# Two Helices Against a Holin: Reading a Binder Interface Position by Position

Target, holin from Caudoviricetes (the sequence may be one domain of it): MIKLEFLKAVLEWINTPWKLVGFVLATLILGGAYTVYEYRDSFIQSYISRGTVSMDTTKIPEAVSFLKERDEVNAVYVWSVDLEANRRWLVHSTSKAPEVTSYQLFTDSVQQVQIIVKLLDAQIACSNITDDNIVLNIYKQSGNYMCAVAVPPYMGKFLGIIVVTLNEEPTETVKRELMSRLKLSSATLTKTQ

Binder, the 63-residue starting design: SEAIEFFLELVEIARDIALKMLEKFEEKKKKGEESEKDKKEKKLVIELIFILSQIQFYLIQLQ

This is the structural model for those sequences.
């Protein structure tokens, strides 16, 4: 990855959403056309040679039981995700489930947007729950702190989210153990066809 | 491959700028100074983050 210090300085000039829209459109036009031309054969090969990855919901009880072995874990929530549709569906909850189970993935909550971006980039995210948001309020019923993992637990796919809630931010040792358990649980739900 | 990497860098920079804009909106909201214009612009920035995240996902899959 090349970092262009001068390019960053010019892009800091982008201080309004309208300038950002213009930059995004320019990026899409220039990069999109070039990428479509270059990748057309690669796309065909990828489709033919790749296996399909899906989330195995039959393994949810196993993953939930594993996560709940820790006393610090109050509740476990499992979401099915469709990034293209900007939607999520609550497929499992160990606490009281809301009547409505389908929500937007990216919402008007800055905290929720930051959590989703972190899941996309690093596959795991932990945070105190501070925003008032319909999805975050579901978690707040069972705790003030959350940790989440993307399903699968690696880059390139985003099929689901496993969320655990805690009363408060745990010690670093407990947090590290919980993150490890979350990654293993996500792997358990990952099915390669 | 070099074109895809350059495109990913531009997408990443755009998303970083968008996330910084969101932080500024959040600071305004905490101060109780969030206007209706600020809410509209925040929604636009969130939609841009969504679009950029999808593009990033497609590009990673091509590599």
């Amino acid at each position: 990855m090349i970092k262009l210090e001068f390019l960053k300085a010019v892009l800091e000039w982008i201080n309004t959403p309208w300038k950002l829209v213009g930059f995004v459109l320019a990026t899409l036009i220039l990069g999109g056309a070039y990428t479509v031309y270059e990748y057309r054969d690669s796309f065909i090969q990828s489709y033919i040679s790749r296996g399909t990855v899906s989330m195995d919901t039959t393994k949810i009880p196993e993953a939930v039981s594993f996560l709940k072995e820790r006393d610090e874990v109050n509740a476990v929530y499992v979401w099915s995700v469709d990034l293209e549709a900007n939607r999520r569906w609550l497929v499992h909850s160990t606490s009281k489930a809301p009547e409505v189970t389908s929500y937007q993935l990216f919402t008007d909550s800055v905290q929720q947007v930051q959590i989703i971006v972190k899941l996309l980039d690093a596959q795991i995210a932990c945070s105190n729950i501070t925003d008032d948001n319909i999805v975050l309020n579901i978690y707040k019923q069972s705790g003030n702190y959350m940790c989440a993992v993307a399903v699968p637990p690696y880059m390139g796919k985003f099929l689901g989210i496993i969320v655990v809630t805690l009363n408060e931010e745990p010690t670093e040792t407990v947090k590290r153990e919980l993150m490890s358990r979350l990654k293993l649980s996500s792997a358990t739900l990952t099915k390669t066809q | 491959s070099e074109a895809i990497e350059f495109f990913l860098e531009l997408v990443e920079i755009a998303r970083d700028i968008a996330l910084k804009m969101l932080e500024k909106f959040e600071e305004k909201k905490k101060k109780g100074e969030e206007s209706e214009k600020d809410k509209k612009e925040k929604k636009l920035v969130i939609e841009l983050i969504f679009i950029l995240s999808q593009i990033q996902f497609y590009l990673i899959q091509l590599q």

Holins are phage proteins that make the host cell's inner membrane permeable. Every structure and every binding effect described here is computed, not measured, and whether any of these designs really binds is unknown.

Where does the binder sit? It offers two helices. Helix 1 runs beside the target's L7, L11, F23, T27 and G31, then reaches V110, V113, V117 and D121. Helix 2 lies over the target's P17, V21 and V24 on one side and F106, L83 and the G156 loop on the other. Each step below starts from the best design so far, which at first is the starting design.

## Helix 1, from the G31 end to V110

What does a large aromatic do near the start of helix 1? The first step is a mutation from F to A at position 7. In the modelled complex, F7 lies against the target's T27, L28, G31 and G32.

Prediction: computed binding hardly moves, so the starting design stays the best design so far. A7 makes no steady contact with the target. Losing that much aromatic surface at so little cost suggests that F7 contributes little here.

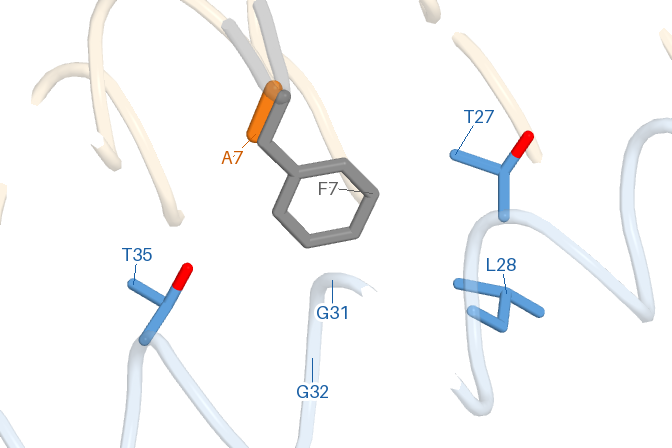
F to A at position 7, old side chain gray and new one orange, with the target's T27, L28, G31, G32 and T35 in blue. Throughout, dashed lines are the polar contacts of just the one model drawn; the text follows the consensus of the predictions, so the two can differ.

Further along the helix, what happens when two neighbors change together, L to M at position 22 and E to F at position 26? L22 touches V110 and V113 of the target. E26 also rests on V110, with its negative charge close to the target's D131.

Prediction: the double mutant binds much more weakly, and it is set aside. The model places neither new side chain reliably, so contacts cannot explain the drop or divide it between the two mutations.

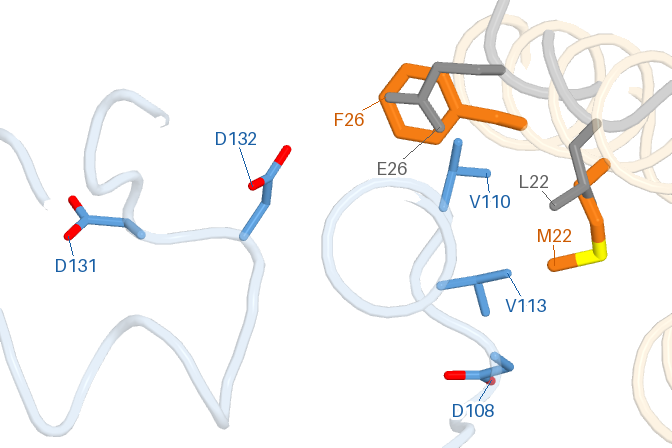
L to M at position 22 and E to F at position 26, near the target's D108, V110, V113, D131 and D132.

Now take one mutation on each helix: R to A at position 15 and I to H at position 60. R15 lies along the target's V117 and forms a salt bridge with D121. I60, near the end of helix 2, touches M155.

Prediction: computed binding goes down, and the best design so far is unchanged. A15 has no steady contact, while H60 still meets M155. Alanine has no charge to pair with D121, which may be part of the cost, but the two mutations are not separated.

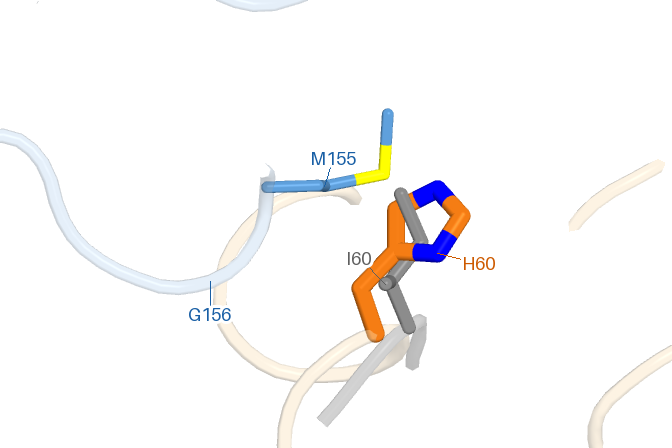
I to H at position 60, beside the target's M155 and G156.

Could histidine serve at position 15? This step pairs R to H there with L to N at position 48. R15 has the contacts just described, and L48 on helix 2 packs among the target's L20, V21 and V24.

Prediction: predicted affinity is far lower, so neither mutation is kept. The new side chains have no dependable modelled position. One inference is that polar asparagine suits that greasy trio poorly, though the change at position 15 may matter as much.

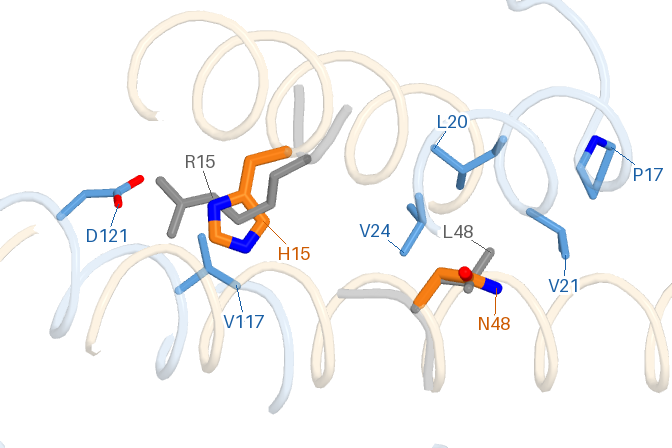
L to N at position 48 and R to H at position 15, with the target's P17, L20, V21, V24, V117 and D121.

What if a small residue facing the target becomes polar? The mutation is A to N at position 14, where A14 touches F23.

Prediction: binding comes out about the same, and the best design so far stands. N14 does gain contacts: it packs on F23 and V24 and hydrogen-bonds to T27 and to the backbone of V24. Those additions bring no predicted benefit, and the contacts do not show why.

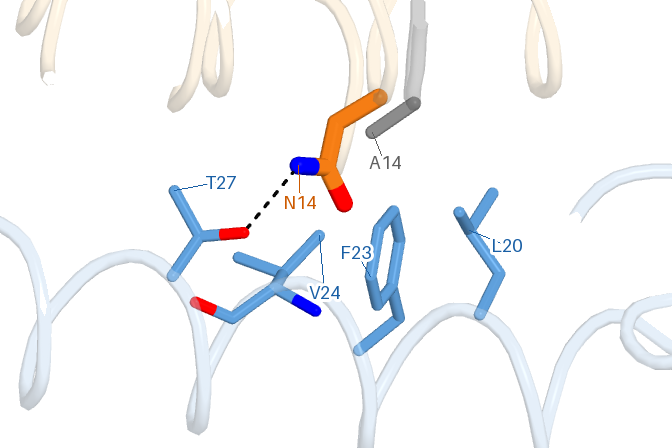
A to N at position 14, among the target's L20, F23, V24 and T27.

## The end of helix 2, at the G156 loop

Two mutations come together on helix 2: S to L at position 53 and Q to H at position 61. S53 only grazes the target's F106 and L120. The side chain of Q61 hydrogen-bonds to the backbone of G156.

Prediction: this pair is expected to bind much more weakly, and the design goes back to what it was. Neither replacement is modelled with confidence, so the cause stays open, as does the share owed to each mutation.

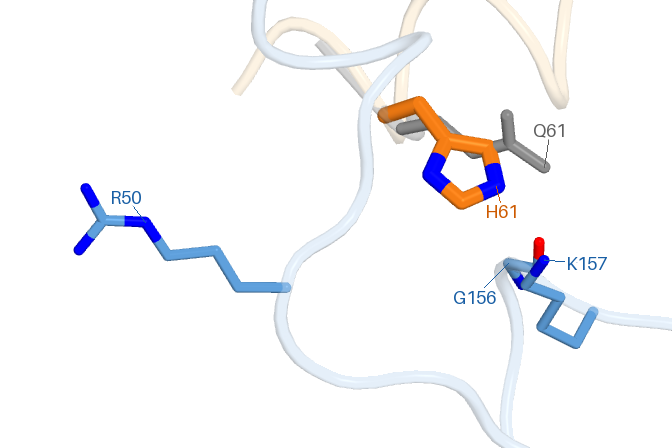
Q to H at position 61, with the target's R50, G156 and K157.

What does position 61 do when it changes alone? Here Q becomes Y, and the bond from Q61 to the G156 backbone is again at stake.

Prediction: computed binding goes down, so Q61 stays. Y61 packs on the target's S46 instead, and the hydrogen bond to G156 is gone. Losing that bond is a plausible reason for the drop.

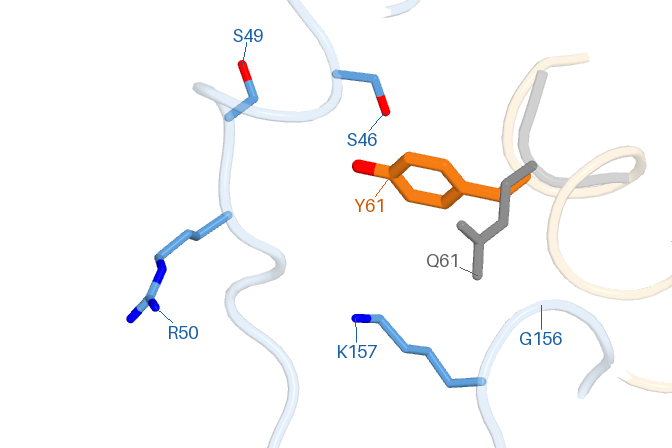
Q to Y at position 61, near the target's S46, S49, R50, G156 and K157.

## The L7 and L11 patch, and the F106 edge

Back on helix 1, how much side chain does position 13 need? The mutation is I to A. I13 sits against two target leucines, L7 and L11.

Prediction: the mutant is predicted to bind more tightly, and A13 is carried forward in the new best design so far. A13 keeps L11 but gives up L7, which the binder's L10 now touches. That handover may explain why isoleucine is dispensable; it does not fully explain a gain.

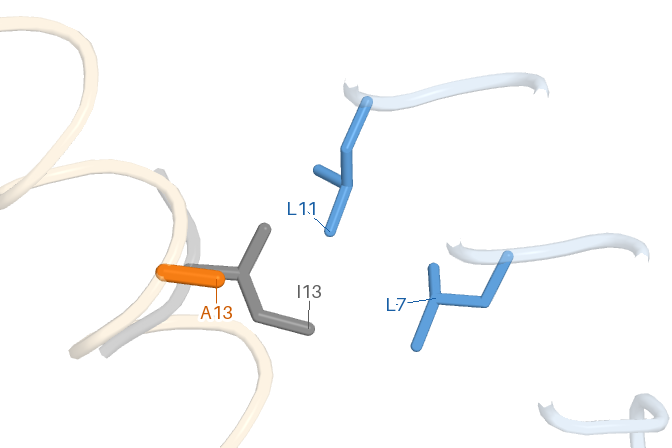
I to A at position 13, facing the target's L7 and L11.

Next, two positions on helix 2 change at once: K to F at position 42 and F to H at position 50. K42 scarcely reaches the target's D108. F50 packs on N86 and F106.

Prediction: computed binding goes up, and both mutations join the best design so far. F42 now covers D108 and V110. H50 keeps N86 and F106 and adds a hydrogen bond to the backbone of L83, while the binder's Q54 and Y58 each lose one. Histidine can both pack and hydrogen-bond, which may help, but the gain belongs to the pair.

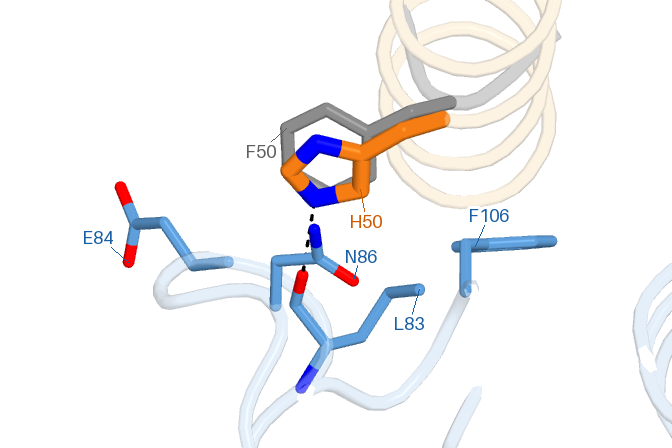
F to H at position 50, with the target's L83, E84, N86 and F106.

## The V117 and D121 face of helix 1

Can an aromatic stand in for the arginine? This step combines R to F at position 15 with E to L at position 41. R15 packs on V117 and pairs with D121; E41, early in helix 2, touches the target's P17.

Prediction: predicted affinity is much lower, and both mutations are dropped. F15 holds V117 and L41 covers P17 and W18, so greasy contact persists. The salt bridge to D121 does not, and that is the likelier weakness, although E41 changed too.

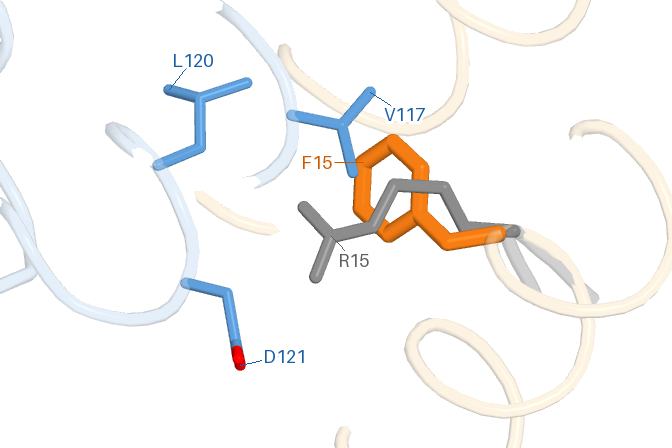
R to F at position 15, with the target's V117, L120 and D121.

What does one methyl group less do at position 60? The mutation is I to V, and I60 touches M155.

Prediction: no real change, so I60 remains in the best design so far. V60 still packs on M155, and the binder's Q56 and F57 now reach it as well. Two similar greasy side chains seem interchangeable here.

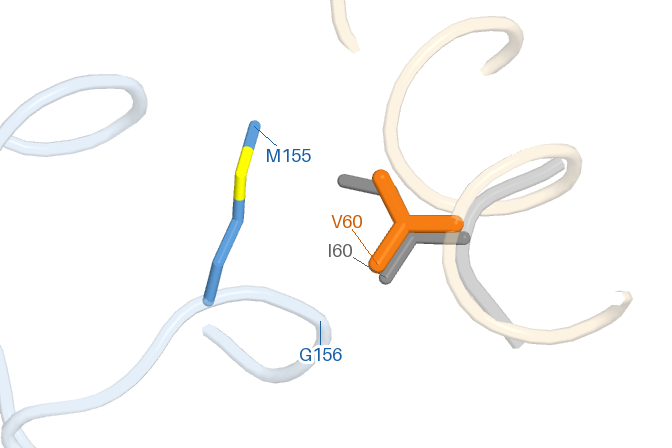
I to V at position 60, beside the target's M155 and G156.

Does more bulk help at position 19? L becomes F, where L19 packs on the target's V117.

Prediction: the mutant is predicted to bind more weakly and is not kept. F19 actually touches more of the target: V113, Q114 and V117. Yet the binder's L22 loses V113, E23 loses its hydrogen bond to Q114 and F57 loses L120. The larger ring may be crowding out its neighbors.

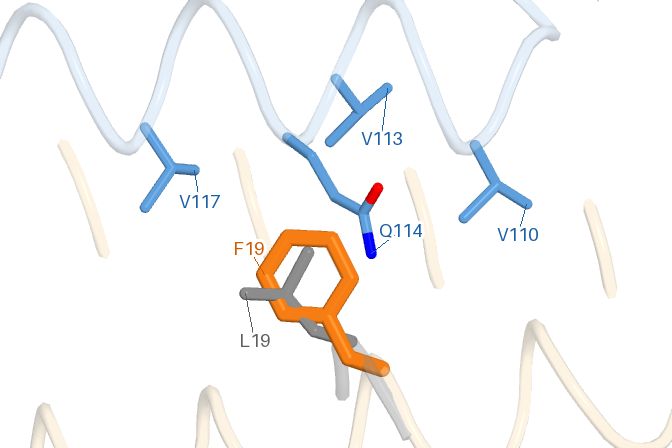
L to F at position 19, with the target's V110, V113, Q114 and V117.

Two positions seen earlier return in a new pairing: F to Y at position 7 and E to L at position 26. F7 now rests on L30, G31 and Y34 of the target, and E26 still sits on V110 near D131.

Prediction: computed binding falls a long way, and the best design so far is unchanged. Y7 retains only G31, L26 retains V110, and the binder's distant Q61 loses its bond to G156. These contacts do not clearly account for so large a drop, nor say which mutation drives it.

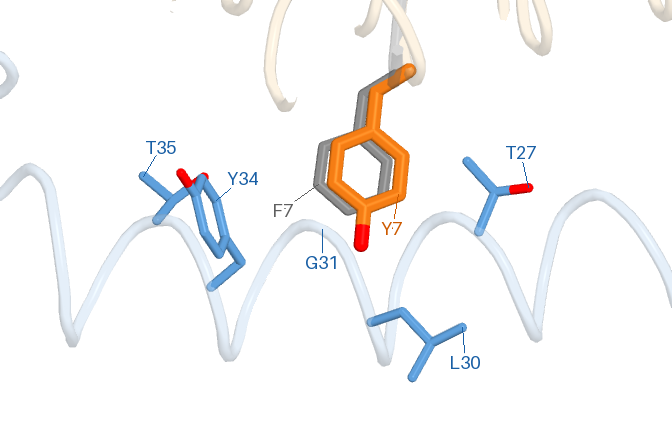
F to Y at position 7, among the target's T27, L30, G31, Y34 and T35.

What happens when position 15 changes by itself, from R to N? R15 is still packed on V117 and paired with D121.

Prediction: this single mutation is expected to bind far more weakly, so R15 stays. N15 has no steady contact with the target. Asparagine is shorter and carries no charge, so the loss of the salt bridge is a reasonable explanation.

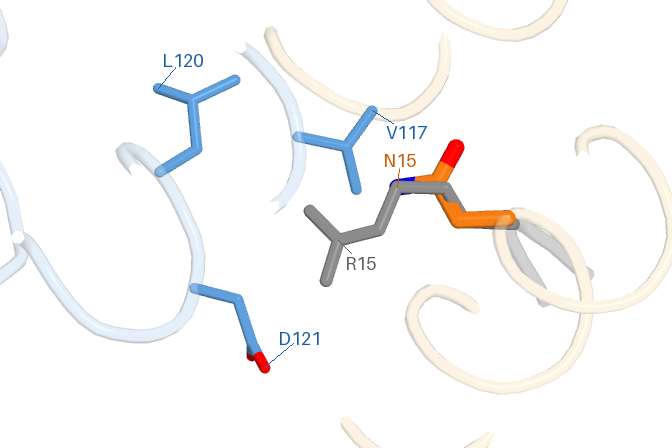
R to N at position 15, near the target's V117, L120 and D121.

And position 22 by itself? L becomes V, where L22 spans the target's V110 and V113.

Prediction: predicted affinity is lower, and L22 is retained. V22 reaches V110 but no longer V113, and the binder's I46 lets go of D108. The shorter side chain probably covers too little of this patch.

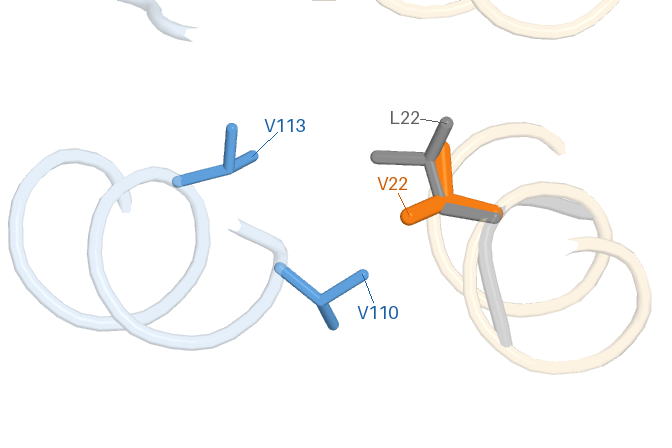
L to V at position 22, facing the target's V110 and V113.

## Returning to the helix 2 edge and position 13

Would a positive charge help beside E84? This step joins Q to K at position 54 with L to Q at position 62. Q54 packs on the target's E84, and L62 on F43.

Prediction: binding is about level with the best design so far, which is kept. K54 forms a salt bridge with E84, while Q62 merely brushes S46. A new charge pair may be offset by the lost greasy contact, but the pair cannot show that.

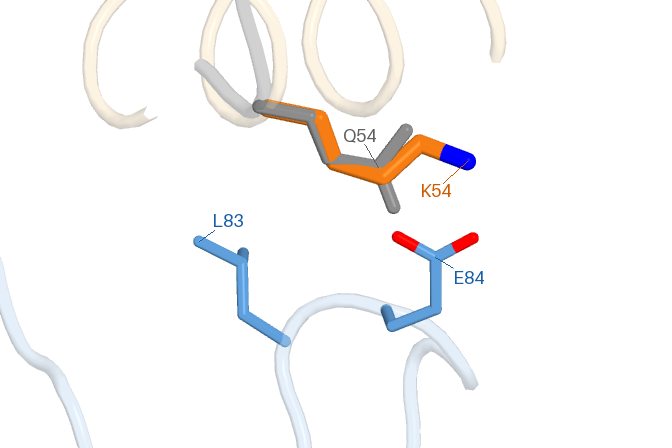
Q to K at position 54, with the target's L83 and E84.

What can a larger, partly polar side chain do at position 13? Here A goes to Y, together with F to Q at position 57. A13 touches L11. F57 packs on L83, L120, G156, K157 and F158 of the target.

Prediction: the double mutant is predicted to bind more tightly and becomes the best design so far. Y13 covers K8 and L11 and hydrogen-bonds to E12. Q57 gives up K157 and F158 but hydrogen-bonds to the backbone of G156. Each new side chain combines packing with a polar contact, a likely advantage that cannot be assigned to either one.

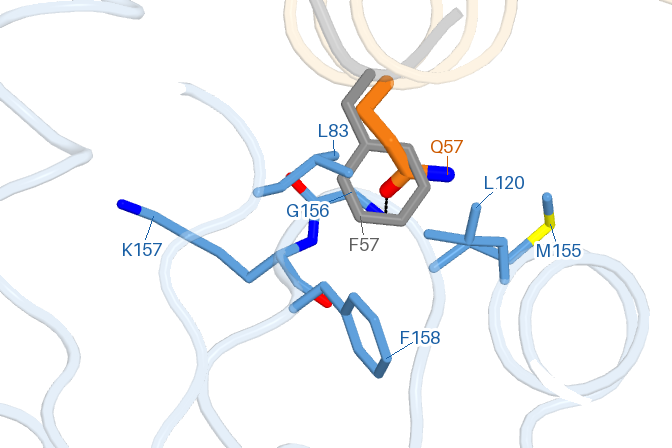
F to Q at position 57, with the target's L83, L120, M155, G156, K157 and F158.

How does the end of helix 2 take a negative charge? The mutation is L to D at position 62, where L62 packs on F43.

Prediction: computed binding stays about where it was, and L62 is kept. D62 has no steady contact with the target. Its loss of F43 costs little, which suggests that this edge of the interface is lightly used.

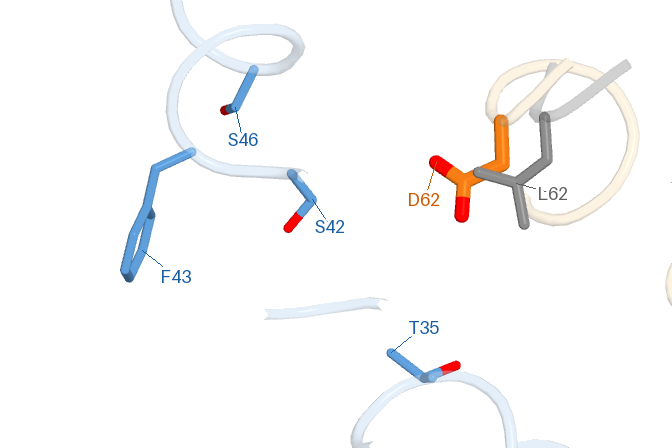
L to D at position 62, near the target's T35, S42, F43 and S46.

## The whole interface, and what this target wants

The overall best is the design with Y13 and Q57, which also carries F42 and H50 from earlier. It is predicted to bind much more tightly than the starting design.

Final design: SEAIEFFLELVEYARDIALKMLEKFEEKKKKGEESEKDKKEFKLVIELIHILSQIQQYLIQLQ

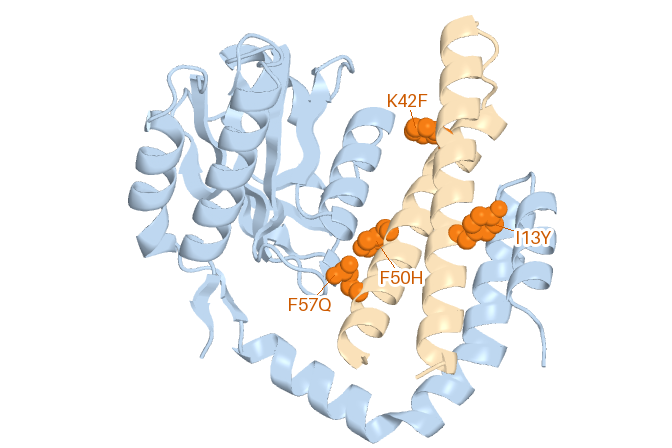
The whole final complex, target pale blue and binder pale orange, with the side chains that differ from the start as orange spheres.

What, then, do the predictions favor? Most clearly, an arginine at position 15, packed on V117 and paired with D121. Asparagine alone is predicted to cost a great deal there, and alanine, histidine and phenylalanine all appear in weakened pairs.

Next to it, the valine patch of V110, V113 and V117 favors leucine at positions 19 and 22. Valine at 22 seems too short, and phenylalanine at 19 seems to disturb its neighbors. E26 is best left alone for now: both designs that replace it are much weaker, though each changes another residue too.

At the G156 loop, the predictions favor glutamine at position 61, whose side chain bonds to the backbone; tyrosine there is weaker. Glutamine at 57 makes a similar bond, but its benefit is tied to Y13. At position 13, alanine improves on isoleucine, and tyrosine does well in company with Q57. Likewise, F42 and H50 are supported only as a pair.

Some positions are forgiving. Alanine at 7, asparagine at 14, valine at 60 and aspartate at 62 each leave computed binding about level, so they offer room for other needs. The things to avoid are removing the charge that meets D121, trimming or overfilling the valine patch, and, more tentatively, placing a polar residue at position 48 among L20, V21 and V24. Nor is a longer list of contacts enough: N14 and F19 both gain them without any predicted improvement.